# Reading a nanobody interface on a polyketide cyclase/dehydrase

A tyrosine on one of the target's helices marks this site, with a phenylalanine nearby and charged residues around them. The target is a Streptomyces protein of the polyketide cyclase/dehydrase superfamily, and the binder is a nanobody. Every structure and outcome here was computed, and none was measured in a laboratory.

Target sequence: MRYADQPTTHREVRVAADPARVWEIVADVEAMTRWSPELERVEWCDGATGPAVGVRYAGHNRHPLNGEWRTVSEITEYAPGRMLTWCVLDVDGRFGKASEGPADRMAAWSFALSPAPEGGTLLRQSVTIGPGRSGLSAFIERTPEREEAIVAYRLDELGKGMEATLAGIKQAAEDTAAR

Starting nanobody: QVQLVESGGGSVQAGGSLRLSCAASGNISDDFVFGWFRQAPGKEREGVAALIPRIDITYYADSVKGRFTVSLDNAKNTVYLQMNSLKPEDTALYYCAAGEKLNFYSLNLFKGYDYWGQGTQVTVSA

Folding the sequences together gives this model.
Amino acid sequence: MRYADQPTTHREVRVAADPARVWEIVADVEAMTRWSPELERVEWCDGATGPAVGVRYAGHNRHPLNGEWRTVSEITEYAPGRMLTWCVLDVDGRFGKASEGPADRMAAWSFALSPAPEGGTLLRQSVTIGPGRSGLSAFIERTPEREEAIVAYRLDELGKGMEATLAGIKQAAEDTAAR
Amino acid sequence: QVQLVESGGGSVQAGGSLRLSCAASGNISDDFVFGWFRQAPGKEREGVAALIPRIDITYYADSVKGRFTVSLDNAKNTVYLQMNSLKPEDTALYYCAAGEKLNFYSLNLFKGYDYWGQGTQVTVSA
Repeated sequence: MRYADQPTTHREVRVAADPARVWEIVADVEAMTRWSPELERVEWCDGATGPAVGVRYAGHNRHPLNGEWRTVSEITEYAPGRMLTWCVLDVDGRFGKASEGPADRMAAWSFALSPAPEGGTLLRQSVTIGPGRSGLSAFIERTPEREEAIVAYRLDELGKGMEATLAGIKQAAEDTAAR
Repeated sequence: QVQLVESGGGSVQAGGSLRLSCAASGNISDDFVFGWFRQAPGKEREGVAALIPRIDITYYADSVKGRFTVSLDNAKNTVYLQMNSLKPEDTALYYCAAGEKLNFYSLNLFKGYDYWGQGTQVTVSA
């Protein structure tokens, strides 16, 4: 897949807890710091106090060797108990023209929940890269003959991250459900 | 834990060549990235070359592009820097460095290196 093909991948886990319980964890946007080692805090933008379509939040990220950076996300789908989708925006213009909204997003992420046939919840996390400029597209521009390999590497890396995130959510949901 | 040991430095006349070696040992994965850096007396350390073996990408500072080549011998876990057409301004202490993975969020390919060698001196006389 190439960057212009809007490359995508997903991971899925079965959670031994009701969709309502899984949703409580997934929709707690401020608690995402539990799943991401680089994310230090989440801050709602423009006076918002919780998730809704069109609401933005900032992620404040830190890495000892790579420094600090800010990400801004806009929620584009919010269906309680079923779906949360957000787009990551380059509002600071780190990789080119500053993003103004979801159309020039760097990526789109989602959690999708459905009832599992044997009880519990089927939880899917998905990512779609682009179409807006990003660190990945800037990197591809340096070595365009390797574009497909670079995209494949990034999808594998994101997939591993999603596996870790889903395992954490599964454990949290199941620990409280067993009580 | 990863250890990096450079060798192959020395003195050479301008126009000459040297090949530096960096032997890597320890817990090294296929995701590792490697870099060569240099520091001349009284100057800040600068990136020279980077290698991302998993996707077979190399990158060079403008000052050395076309003259220097970075490569990896996977069987020996040894990174090489072939330096041709050497100039007096290439005189520096050269370091090998390694990072555990590529970071796409940083635009600077010469950041994010966790492990560093002790350095090997290269001296280029006029």

Numbering is sequential along each chain and follows no antibody scheme. Substitutions always refer to the binder, and each step was compared with the running best, initially the starting design.

## Step 1: I52R/K101R

With I52R/K101R, predicted affinity fell sharply. I52 in CDR2 had grazed the target's F139, and K101 in CDR3 its Y153 and E157. Afterwards the binder could not be placed reliably, leaving no new contacts to interpret.

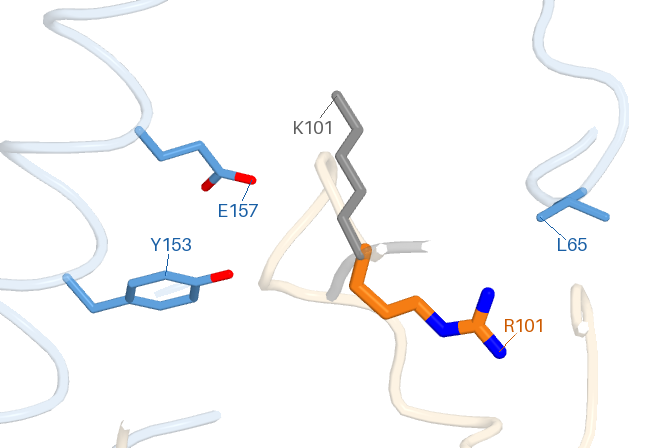
K101R beside target L65, Y153 and E157, with the old side chain gray, the new one orange and target residues blue. Dashes in these pictures mark polar contacts in a single prediction; the text counts only contacts that most of the models share.

## Step 2: Y59S/F104L

Given Y59S/F104L, the binder was expected to bind about as before. In CDR2, serine gave up a slight contact with target R142. In CDR3, leucine kept phenylalanine's packing against target L136, F139, Y153 and R154 but lost I150, suggesting that a smaller hydrophobic group could serve. Neither substitution was kept.

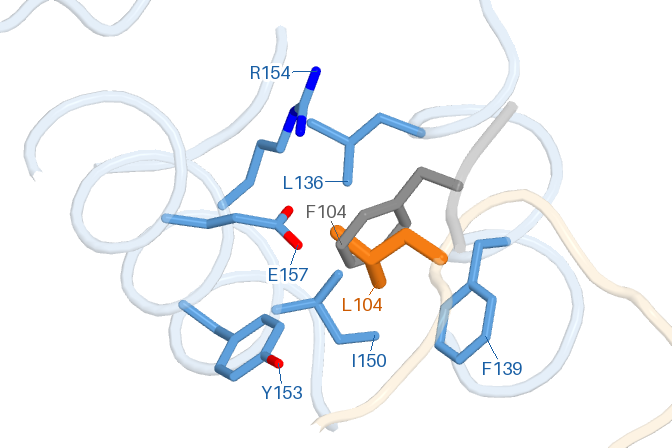
F104L among target L136, F139, I150, Y153 and R154.

## Step 3: F104Y/Y105P

After F104Y/Y105P, modelled affinity was lower. Y104 lost target F139 and I150. Next door, proline gave up packing on target W69 and T71 and a backbone hydrogen bond to R94. Proline lacks an amide hydrogen and restricts the backbone, but either substitution could have been responsible.

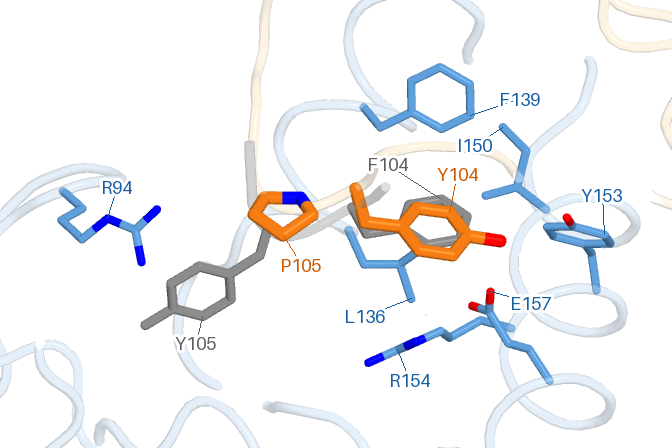
F104Y/Y105P near target R94, L136, F139 and Y153.

## Step 4: L109I

For L109I, predicted binding improved, giving a new running best. Both side chains packed against target F139 from CDR3. Elsewhere, target R146 lost its salt bridge to binder D56 and gained a hydrogen bond to the backbone of I55. The branching of isoleucine may have fitted better, though the contacts did not settle this.

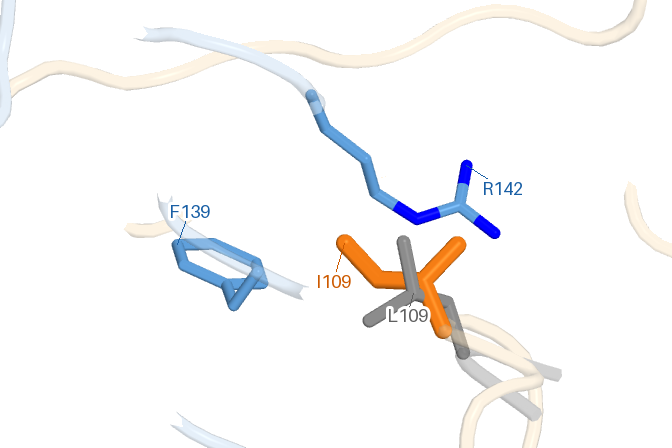
L109I beside target F139 and R142.

## Step 5: D31R/Y59H

With D31R/Y59H, computed affinity stayed about where it was. In CDR1, arginine replaced a salt bridge to target K160 with a like-charge approach, but added packing and a backbone hydrogen bond to Y153. H59 lost target R142. Gains and losses may have cancelled, and the running best stood.

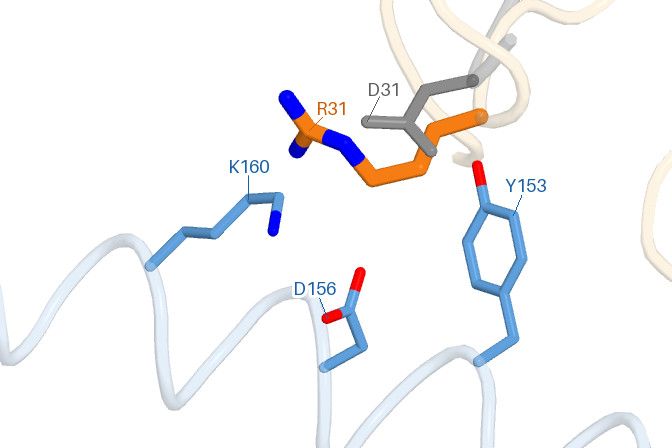
D31R near target Y153, D156 and K160.

## Step 6: Y113R/D114N

Given Y113R/D114N, the binder was predicted to bind worse. Both CDR3 positions had only brushed target L65. N114 still did, while R113 had no stable contact, a difference too small to explain the decline.

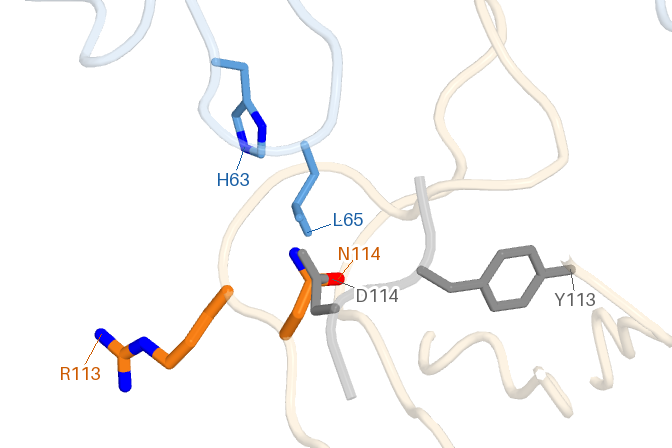
Y113R/D114N near target H63 and L65.

## Step 7: D56E/I57E

After D56E/I57E, predicted affinity was lower. In CDR2, position 56 stayed marginal. E57 formed a salt bridge with target R146, but lost isoleucine's packing on I150 and sat close to the negative E145. The new ion pair may not have repaid those costs.

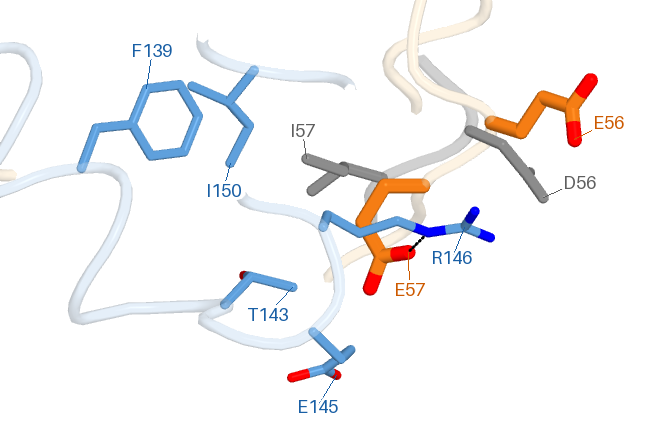
D56E/I57E near target T143, E145, R146 and I150.

## Step 8: I55L/Y105H

For I55L/Y105H, modelled binding improved, and both were carried forward. L55 in CDR2 kept the packing on target A149, I150 and Y153, though its backbone hydrogen bond to R146 was missing from this model. H105 preserved tyrosine's contacts with target W69 and R94. The contacts neither explained the gain nor assigned it to one substitution.

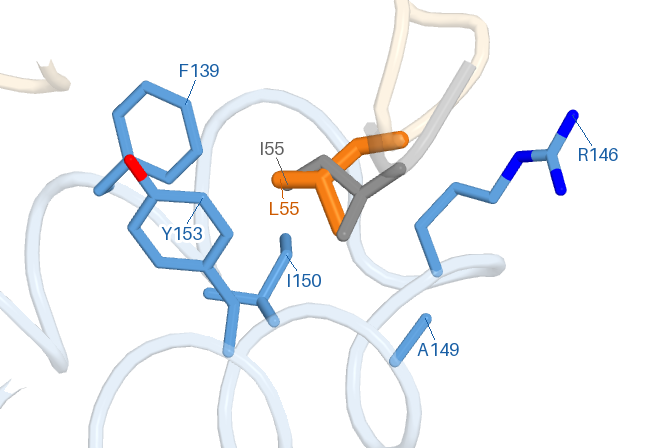
I55L beside target R146, A149, I150 and Y153.

## Step 9: R54V/G112Q

With R54V/G112Q, predicted affinity rose, and this became the running best. In CDR2, valine still packed on target Y153, shedding both arginine's salt bridge to D156 and its like-charge approach to K160. In CDR3, position 112 exchanged a light touch on target N66 for one on L65, while H105 gained packing on E38 and N66. Relieved repulsion or a better-seated CDR3 could have helped.

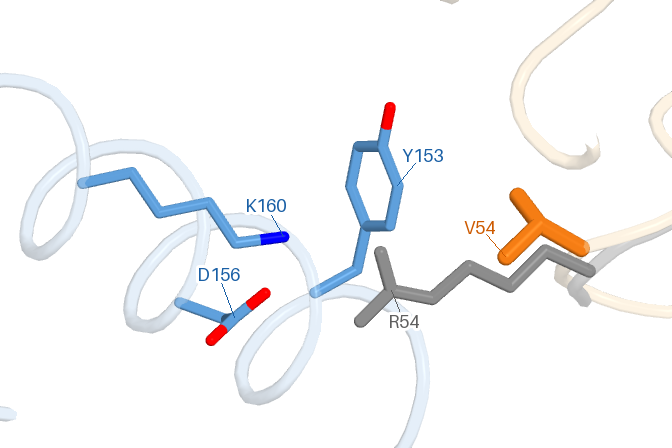
R54V near target Y153, D156 and K160.

## Step 10: L107I/D114Y

Given L107I/D114Y, the binder was expected to bind much the same. I107 in CDR3 kept target F95 but lost a backbone hydrogen bond to R142, while Y114 added packing on P64 and L65. Neither was retained.

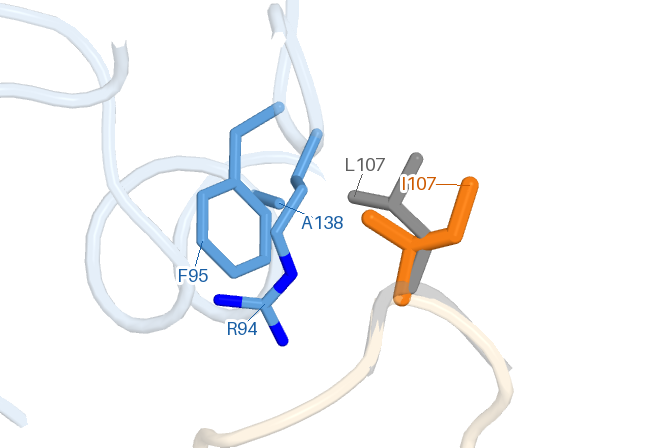
L107I near target R94, F95 and A138.

## Step 11: L102F/Y113R

After L102F/Y113R, computed affinity was much lower. L102 in CDR3 had packed on both target F139 and Y153, but phenylalanine held only F139. Binder H105 also lost its packing on target E38 and N66, so the loop may have shifted. Position 113 still only grazed target L65.

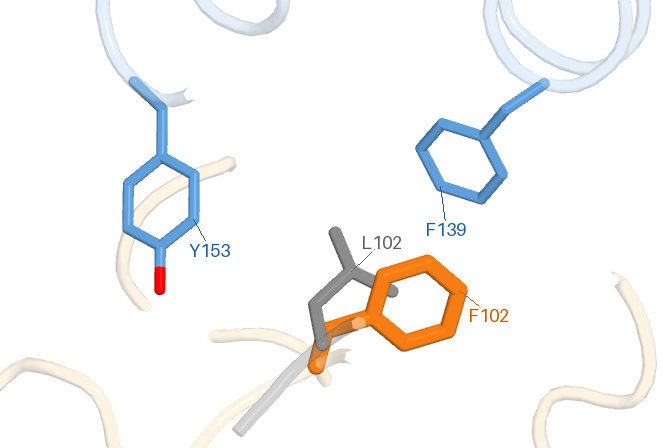
L102F beside target F139 and Y153.

## Step 12: D31Y/H105S

For D31Y/H105S, predicted binding deteriorated greatly. Y31 gained packing on target Y153 and K160 and hydrogen bonds to D156 and K160. Serine kept target W69 and R94 but lost histidine's hydrogen bond to E38 and packing on E38, H63 and N66. Emptying that polar patch was the likelier cause, though it was not tested alone.

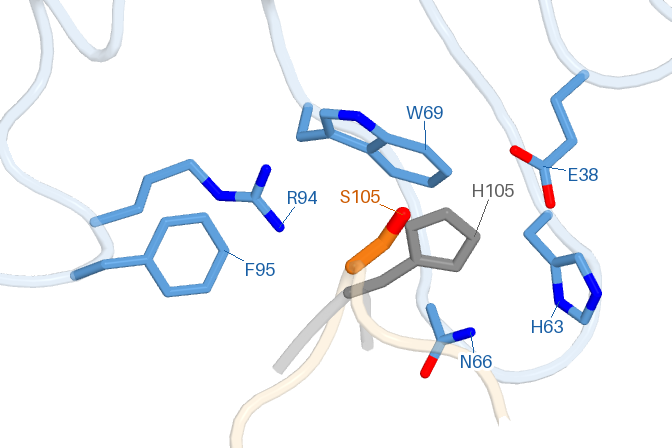
H105S among target E38, H63, N66, W69 and R94.

## Step 13: F104Y/S106G

With F104Y/S106G, modelled affinity fell. Y104 lost target G135, G106 lost a faint contact with F95, and binder L102 came away from Y153. Both designs carrying F104Y declined, hinting that a hydroxyl suited this largely hydrophobic pocket poorly, although glycine could also have loosened CDR3.

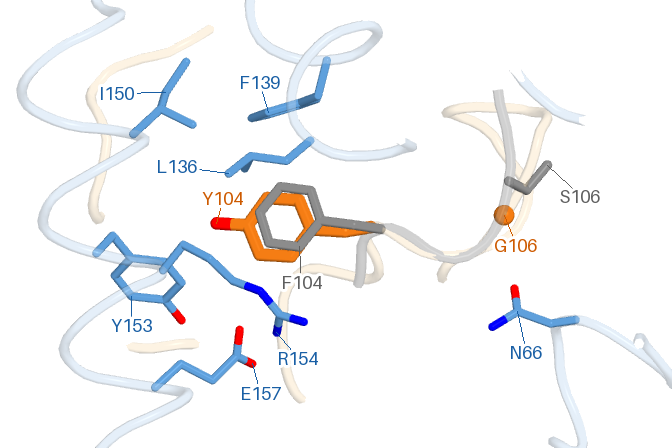
F104Y/S106G near target N66, L136, F139 and Y153.

## Step 14: L55V/K101R

Given L55V/K101R, the binder was predicted to bind about equally well, and the running best stood. The shorter valine lost target A149 but kept I150 and Y153. Arginine preserved lysine's salt bridge to target E157. Its tolerance here pointed to I52R as the likelier problem in step 1, albeit in a different background.

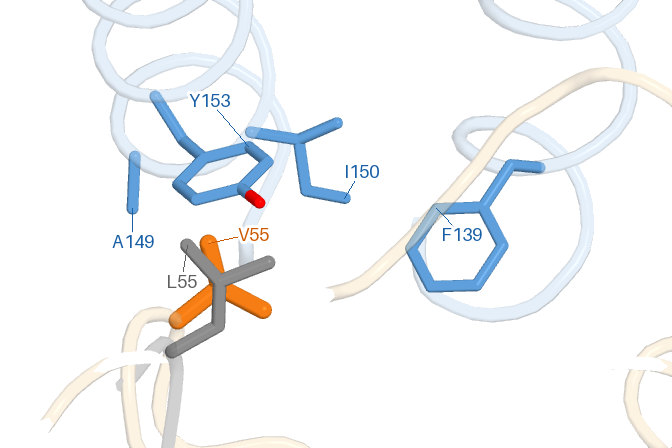
L55V beside target A149, I150 and Y153.

## Step 15: K111M

After K111M, predicted affinity was lower. Both side chains only skimmed target L65 and N66 from CDR3, so the contacts did not explain the cost of removing this charge.

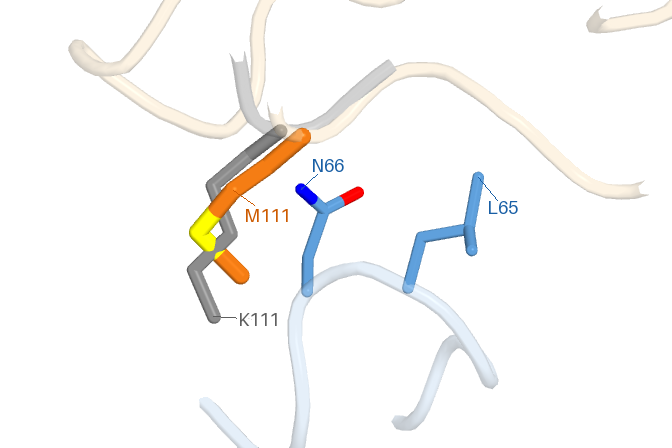
K111M near target L65 and N66.

## Step 16: L102M

For L102M, computed binding weakened. Methionine kept target F139 but lost Y153. Binder F104 lost target G135, and H105 lost packing on E38 and N66. Since methionine is also hydrophobic, leucine's branched shape probably mattered.

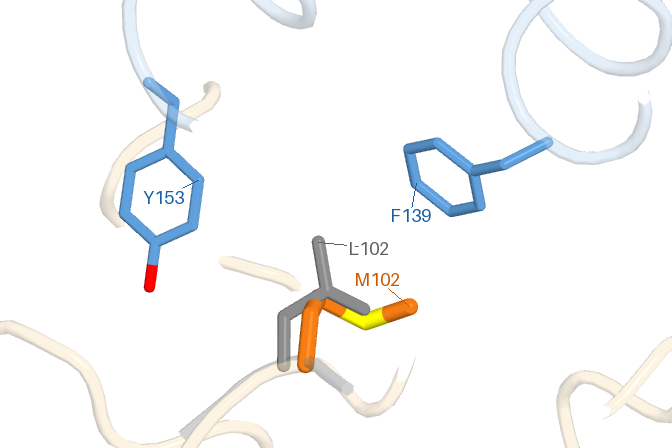
L102M beside target F139 and Y153.

## Step 17: D114F

With D114F, predicted affinity held about level, and it was not adopted. Like tyrosine earlier, phenylalanine packed on target P64 and L65, suggesting that covering this edge added little.

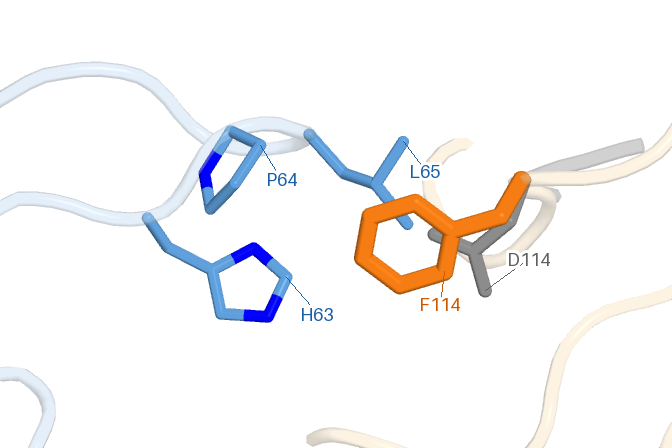
D114F near target H63, P64 and L65.

## Step 18: L102F

Given L102F alone, the binder was expected to bind worse. It lost the same contacts as with methionine, including target Y153, again implying a need for leucine's shape. The decline was milder than in step 11, suggesting that Y113R had added its own cost there.

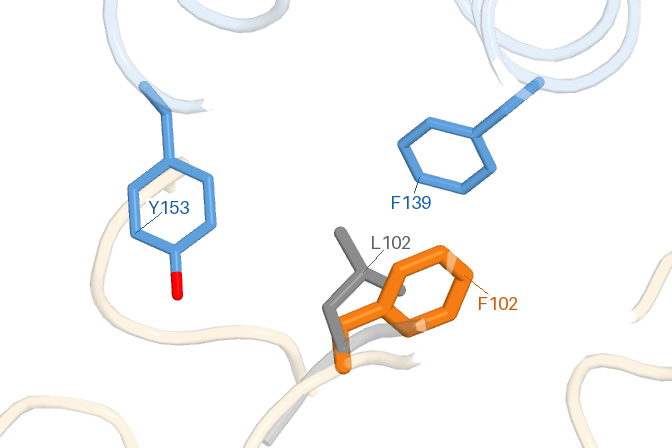
L102F on its own beside target F139 and Y153.

## The overall best design

The best design came from step 9 and carried R54V/I55L/Y105H/L109I/G112Q. It was predicted to bind far better than the start, with a confidently modelled interface.

Final sequence: QVQLVESGGGSVQAGGSLRLSCAASGNISDDFVFGWFRQAPGKEREGVAALIPVLDITYYADSVKGRFTVSLDNAKNTVYLQMNSLKPEDTALYYCAAGEKLNFHSLNIFKQYDYWGQGTQVTVSA

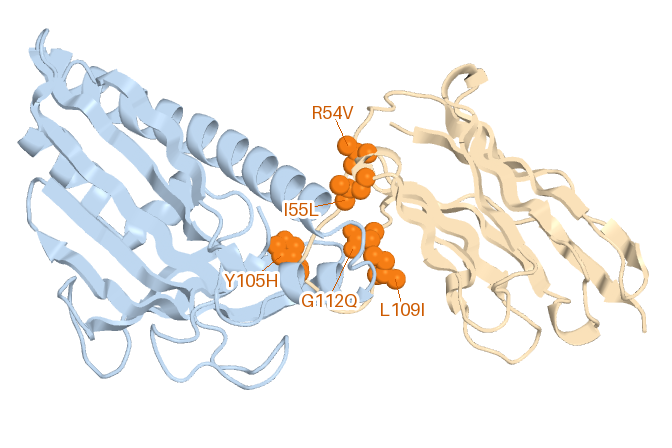
The whole final complex, with the target pale blue, the binder pale orange and side chains that differ from the start as orange spheres.

## What this target wants

The predictions favored well-fitted hydrophobic side chains over the target's helical face around F139, I150 and Y153. Binder I52, V54, L55, I57, L102, F104 and I109 covered it, while L107 reached target F95. The clearest preferences were leucine at 102 and isoleucine at 109. Valine at 55 and leucine at 104 appeared tolerable.

Around that core, the models favored histidine at 105 against target E38, H63, N66 and W69. They also paired binder D56 with target R146, and a positive residue at 101 with target E157.

The predictions argued against phenylalanine or methionine at 102, and methionine at 111. Less certainly, because these came in pairs, they disfavored charges at 52 and 57, tyrosine at 104, proline or serine at 105, and arginine at 113. Extra aromatic packing at 114 brought no clear predicted benefit.